# Design review: a minibinder against a bacterial DUF4160 protein

A leucine on a loop, between a proline and a strand, lay at the centre of this site on the target, a bacterial DUF4160 domain-containing protein. A 78-residue helical minibinder surrounded it with side chains from helices 1, 3 and 4. All structures and binding changes described here were computed, not measured.

Target sequence: MPELFREGGLRYFFYANEGSPREPVHVHVRRGREEAKFWLRPLVSLSYNDGLSARELREAGQVVLRERERIERAWNDFFA

Starting binder: DEEKEREELKKFVEKFLENYRELKALYDKGEISKEEFINLMLKRMGLPTDNPQYREMAEFYNMLPPEDAEKMIKAQVQ

Predicted starting complex, target first:
């Protein structure tokens, strides 16, 4: 499970088994047992949330948007 | 290529923001429901209204305070 980075107590990562058939680019965000998934295209947006607060989702969405190019490059490198 | 993709994103974002402003105002006034907001957003964007990912996108921006949503939509092309 490759971790991309951490920020504000949240871990941003991919699951290794998401490449066949390949889903659209996304990133998982976790705090402890709580997890959300964000799509990066066409706009950064929430796929699902399991336990993160509205504030945490807003903050995570903003981080994903800021780091979108980094996340997409990592995605392409990992799932190529 | 990158230039084409960036221009297409810019056009998408401009259209999304325009429709967001109109429909969010109606939603916040209670004139349309959440389901109507989602369906109208996607219809005006020319997107399949029954696609789960696109519906999730519309719902996500509708749940945000308007000022936060607009900031995020505009920042997509930064």
């Amino acid at each position: 499970m490759p971790e991309l980075f951490r920020e504000g107590g949240l871990r941003y990562f991919f699951y290794a088994n998401e490449g066949s058939p390949r889903e659209p680019v996304h990133v998982h965000v976790r705090r402890g047992r709580e997890e959300a998934k964000f799509w990066l295209r066409p706009l950064v947006s929430l796929s699902y949330n399991d336990g993160l607060s509205a504030r945490e989702l807003r903050e995570a969405g903003q981080v994903v948007l800021r780091e979108r190019e980094r996340i997409e490059r990592a995605w392409n490198d990992f799932f190529a | 290529d990158e230039e084409k993709e960036r221009e297409e994103l810019k056009k998408f974002v401009e259209k999304f923001l325009e429709n967001y402003r109109e429909l969010k105002a109606l939603y916040d006034k209670g004139e349309i429901s959440k389901e109507e907001f989602i369906n109208l957003m996607l219809k005006r964007m020319g997107l399949p209204t029954d696609n789960p990912q696109y519906r999730e996108m519309a719902e996500f921006y509708n749940m945000l305070p308007p000022e936060d949503a607009e900031k995020m939509i505009k920042a997509q092309v930064q």

That leucine was target Leu43, touched at the start by binder Phe12, Phe16, Met57, Tyr61 and Gln76. Below, residues belong to the binder unless marked as the target's. Each candidate was made from, and compared with, the best design so far, called the reference.

## Helix 4 and the target's arginines

With Thr49Val + Asp68Glu, the binder was expected to bind more tightly. Loop position 49 had no steady target contact in either form, while Glu68 lay against target Arg58 and formed a salt bridge, just as Asp68 had. The contacts did not explain the gain. This candidate became the reference.

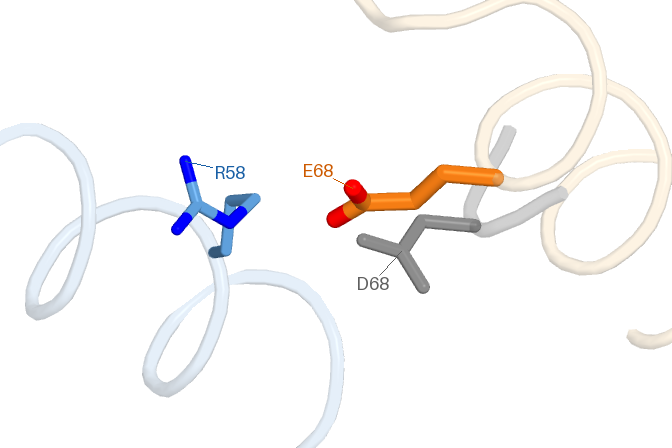
Asp68Glu beside target Arg58, with the old side chain in gray, the new one in orange and the target in blue. The close-ups each come from a single predicted structure, whose polar contacts are dashed; the discussion ignores those that don't recur across predictions.

Asn19Ile + Gln76Asn gave a stronger predicted hit than the reference. Position 19, on helix 1, stayed clear of the target. Asn76 kept the glutamine's hydrogen bonds to target Arg68 and the backbone of target Val44. It also gained contact with target Leu65, as did Met72 and Ala75. The shorter amide may have let helix 4 settle closer, although neither mutation was tested alone. Both were carried forward.

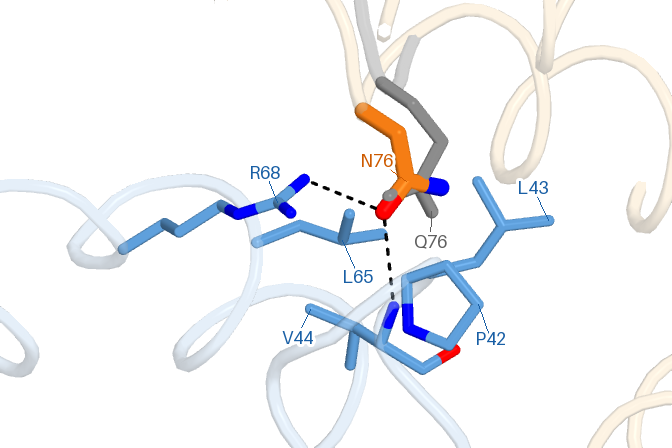
Gln76Asn among target Leu43, Val44, Leu65 and Arg68.

## Helix 3 along the strands, and the flanking charges

Glu56Asn + Glu68Tyr was predicted to be neutral for binding. Asn56 traded a hydrogen bond to target Trp39 for one to the backbone of target Ser47, and Tyr68 still rested on target Arg58 but could form no salt bridge. New contacts from Met63 to target Ala54 and Leu57 may have offset the losses. The reference stood.

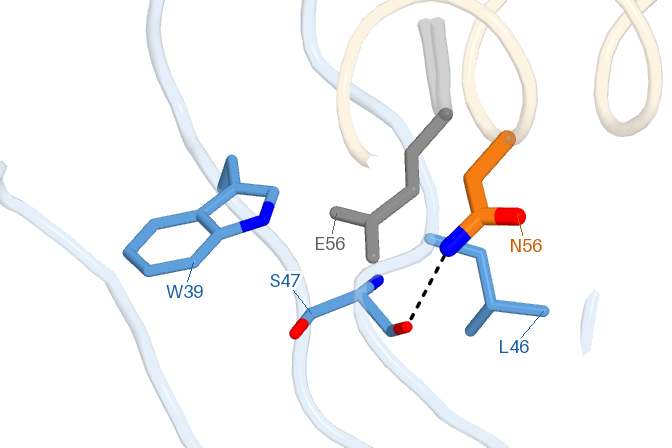
Glu56Asn with target Trp39, Leu46 and Ser47.

The computed verdict on Glu56Asp + Glu68Asp was essentially unchanged binding. Asp56 kept the hydrogen bond to target Trp39 and leaned on that residue instead of target Ser47. Asp68 touched target Arg58 without a salt bridge, suggesting that the ion pair contributed little. Neither mutation was kept.

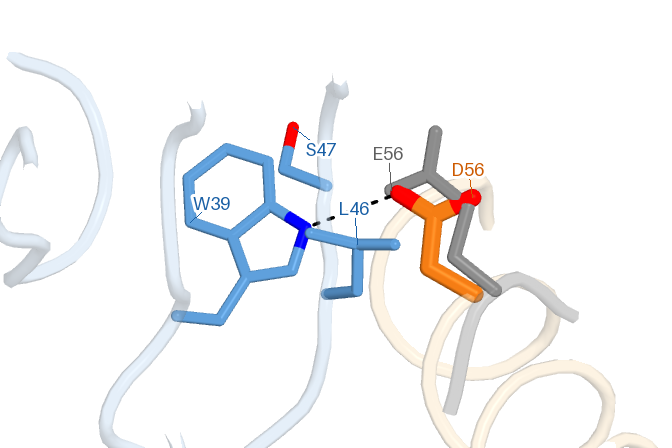
Glu56Asp near target Trp39, Leu46 and Ser47.

With Phe60Trp, tighter binding was expected. Phe60 had nestled against target Phe38, Ser45 and Leu46, and the tryptophan held those contacts while also reaching Leu57 on the target's helix. The larger ring probably covered this mostly hydrophobic patch more completely. As the only mutation, it earned the credit for the gain, and it entered the reference.

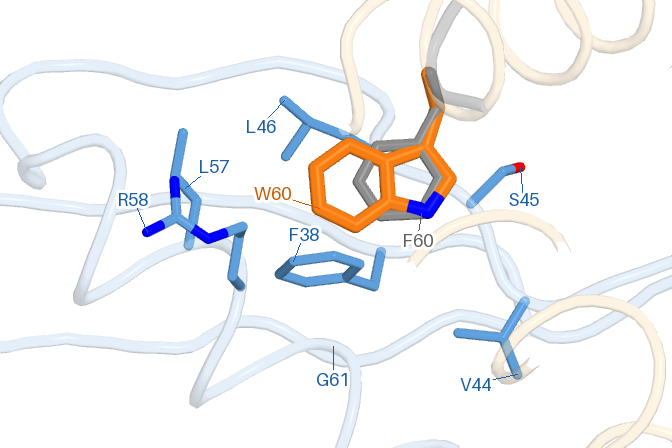
Phe60Trp among target Phe38, Ser45, Leu46 and Leu57.

The binder with Glu5Lys + Glu68Asp was modelled as a hit comparable to the reference. Reversing the charge at position 5, on helix 1, removed a salt bridge to target Arg41, whereas Asp68 this time kept its bridge to target Arg58. Ion pairs open to water often add little net energy, which may explain the tolerance. The reference was retained.

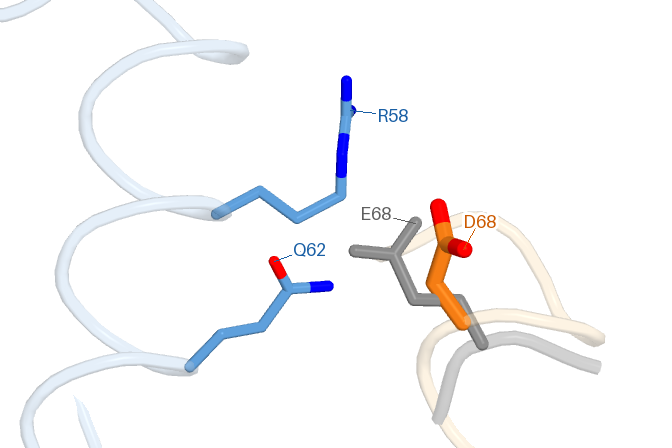
Glu68Asp beside target Arg58 and Gln62.

## Around the target's central loop and adjacent helix

Gln53Asp + Asn76Leu was predicted to be strongly detrimental to binding. On helix 3, Asp53 lost the glutamine's hydrogen bond to the backbone of target Arg41 and its contact with target Pro24, bonding to target Ser47 instead. Leu76 still touched target Leu43 and Leu65, but the hydrogen bonds to target Val44 and Arg68 were gone. Neither new side chain could donate a hydrogen bond as an amide does, a plausible cause, though their shares of the loss could not be separated. The candidate was dropped.

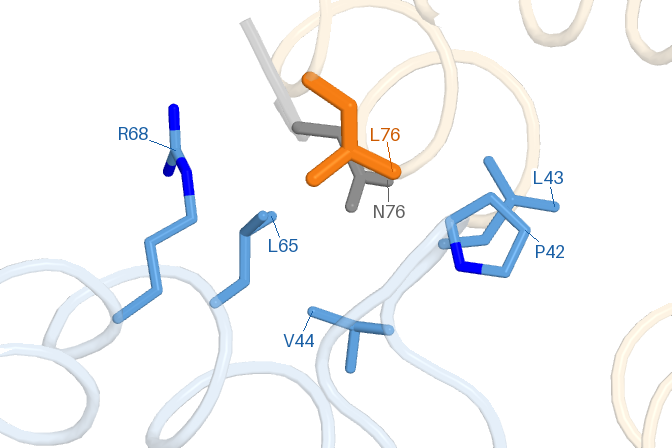
Asn76Leu among target Leu43, Val44, Leu65 and Arg68.

For Phe12Leu + Leu64Phe, the verdict was little change in predicted binding. Leu12 covered target Pro42 and Leu43 as the phenylalanine had, and Phe64, in the loop before helix 4, took over the contact with target Arg58. Both positions appeared to accept another sizeable hydrophobic side chain. The reference stayed.

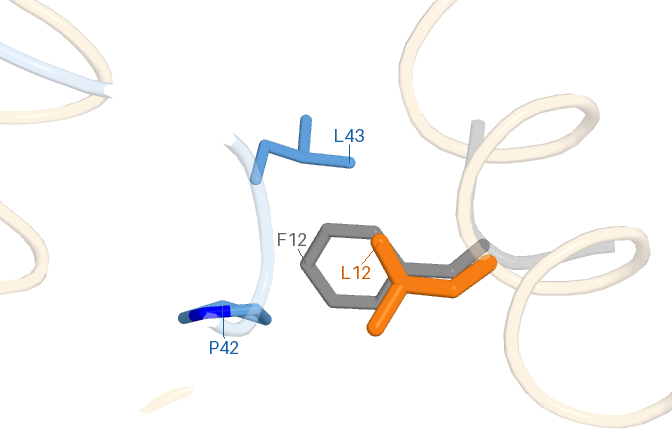
Phe12Leu against target Pro42 and Leu43.

With Leu64Ala, the binder was expected to bind less tightly. Alanine no longer reached target Arg58, and Met72 also lost contact with target Gly61. Leucine and phenylalanine were both large enough to lie along the arginine, so covering its aliphatic stretch probably mattered. Leu64 was retained.

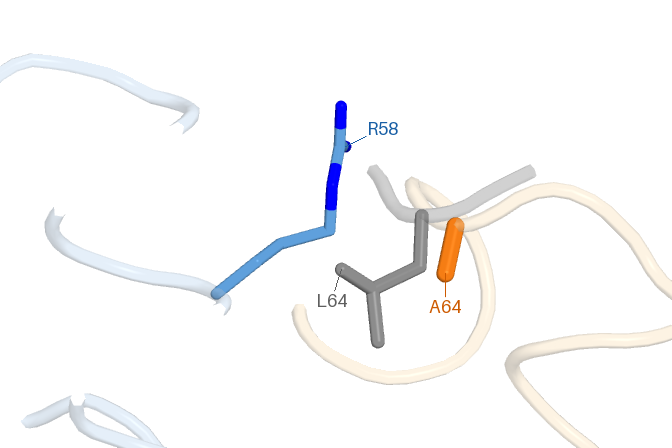
Leu64Ala with target Arg58.

Tyr54Lys + Met57Glu made a far weaker predicted hit than the reference. Both original helix 3 residues had touched target Pro42, and Met57 had also met target Leu43. Lys54 made no lasting contact, while Glu57 left the loop and hydrogen-bonded to target Trp39 and Ser45. Gln53 and Glu56 lost their hydrogen bonds as well. The new polar contacts apparently could not repay the loss of hydrophobic cover, and the pair was discarded.

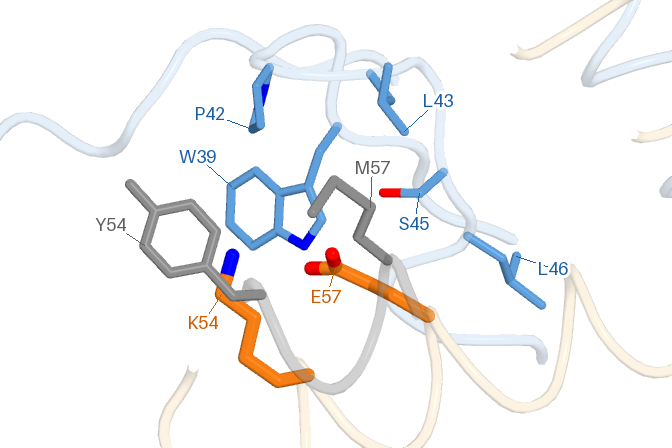
Tyr54Lys + Met57Glu near target Trp39, Pro42, Leu43 and Ser45.

## Polar side chains across the binding face

Glu5Asn + Glu68Arg was computed to be neutral for binding. The salt bridges to target Arg41 and Arg58 both disappeared, and Arg68 stayed against the latter despite their like charges. This reinforced the inference that neither bridge was essential. The mutations were not adopted.

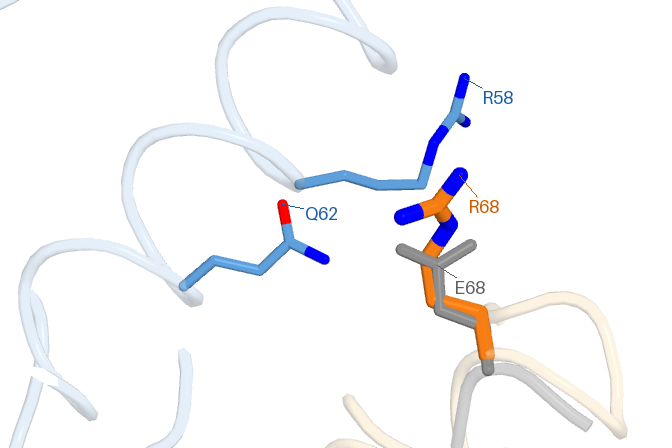
Glu68Arg beside target Arg58 and Gln62.

The modelled verdict on Glu56Asp alone was about the same binding. The shorter acid again kept its hydrogen bond to target Trp39 and shifted its contact there from target Ser47, so side-chain length seemed to matter little. Glu56 stayed in the reference.

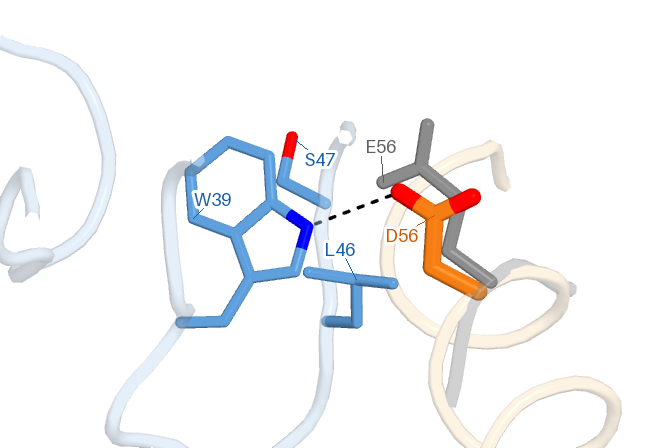
Glu56Asp with target Trp39, Leu46 and Ser47.

With Tyr54Glu + Glu56Gln, the binder was expected to bind about as tightly as the reference, which was kept. Glu54 only grazed target Pro42, while Gln56 preserved the bond to target Trp39 and added one to the backbone of target Ser47. Tyr54 thus looked replaceable. That pointed to Met57Glu as the likelier cause of the earlier large loss, although lysine and glutamate at 54 need not behave alike.

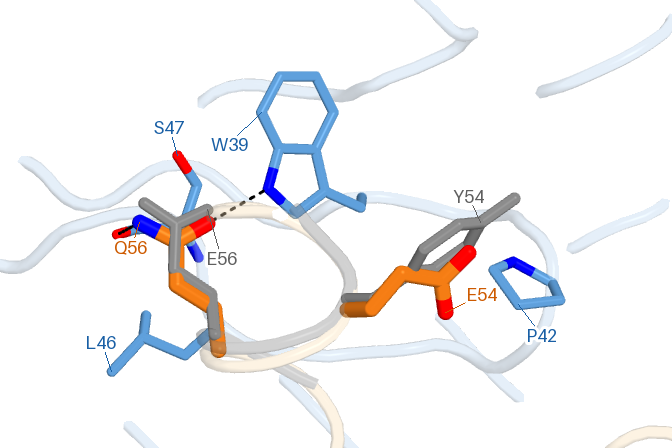
Tyr54Glu + Glu56Gln near target Trp39, Pro42 and Ser47.

Tyr61Trp, on helix 3, gave a much weaker hit in the prediction. Tyr61 had touched target Leu43 and hydrogen-bonded to the backbone of target Val44. Tryptophan kept the leucine contact and reached target Ser45 but lost that bond, and Gln53 came away from target Pro24, Trp39 and Arg41. The bulkier ring, lacking the hydroxyl, may have displaced helix 3. Tyr61 was kept.

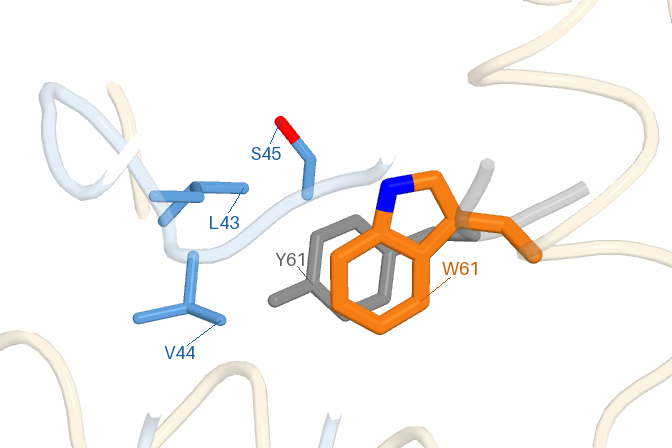
Tyr61Trp against target Leu43, Val44 and Ser45.

Glu68Arg alone was predicted to be neutral for binding. Arginine replaced the salt bridge with a like charge near target Arg58 while remaining in contact with it. Charge at position 68 therefore seemed unimportant, and the reference stood.

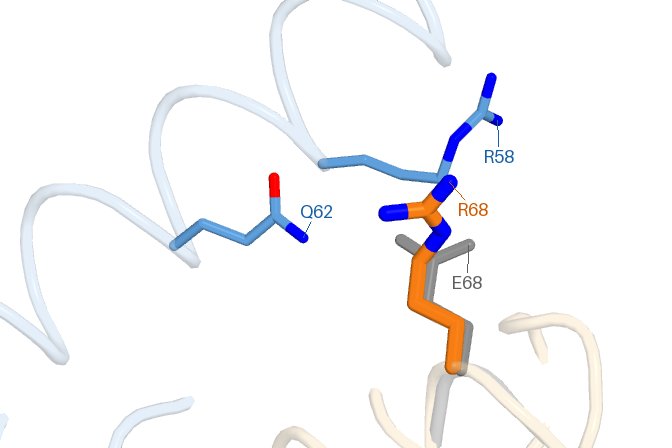
Glu68Arg with target Arg58 and Gln62.

The verdict on Glu18Ala + Pro52Glu was no appreciable change in computed binding. Neither position 18 on helix 1 nor position 52 on helix 3 engaged the target steadily before or after, which fitted the result. Neither mutation was carried forward.

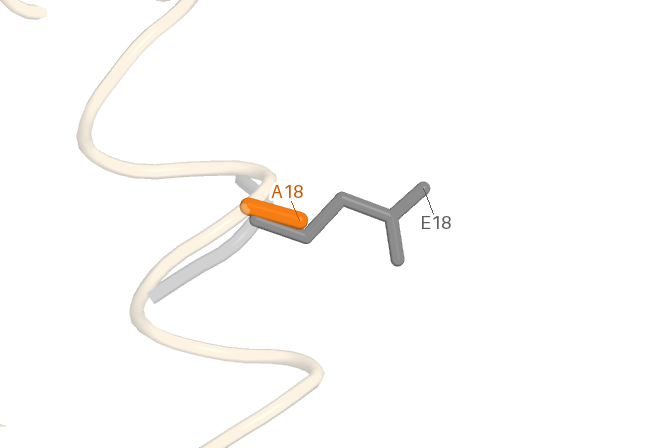
Glu18Ala, with no target residue near enough to be drawn.

## The whole interface

The best design overall carried Asn19Ile + Thr49Val + Phe60Trp + Asp68Glu + Gln76Asn. It was predicted to bind far better than the start, and its interface was modelled with confidence.

Final binder: DEEKEREELKKFVEKFLEIYRELKALYDKGEISKEEFINLMLKRMGLPVDNPQYREMAEWYNMLPPEEAEKMIKANVQ

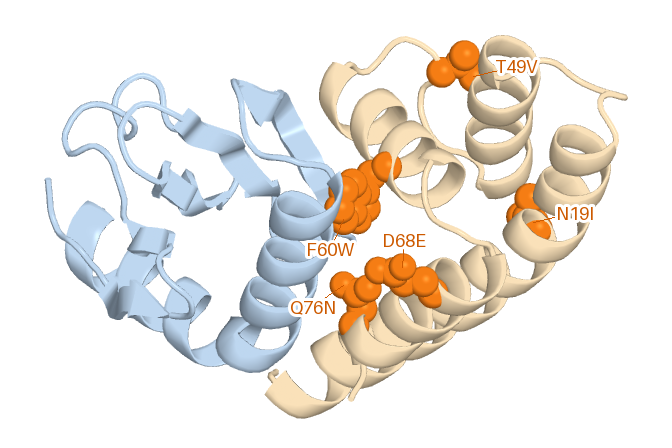
The final complex, with the target in pale blue, the binder in pale orange and side chains that differ from the start as orange spheres.

The predictions favored hydrophobic cover across the site: tryptophan at 60 between target Phe38, Leu46 and Leu57, and a large nonpolar side chain at 64 against target Arg58. Met57, Phe12 and Phe16 covered the target's Pro42 and Leu43 loop, although Phe16 was never varied.

They also favored side chains that hydrogen-bonded to the target's backbone: Tyr61 and Asn76 to target Val44, and Gln53 to target Arg41. The evidence was clearest for Tyr61, since the two amides were changed only alongside other mutations. Positions 5, 56 and 68 tolerated several side chains and changes of charge.

By these predictions, a binder should avoid alanine at 64, tryptophan at 61, charged residues at 54 and 57 together (probably 57 above all), and the joint loss of the amides at 53 and 76.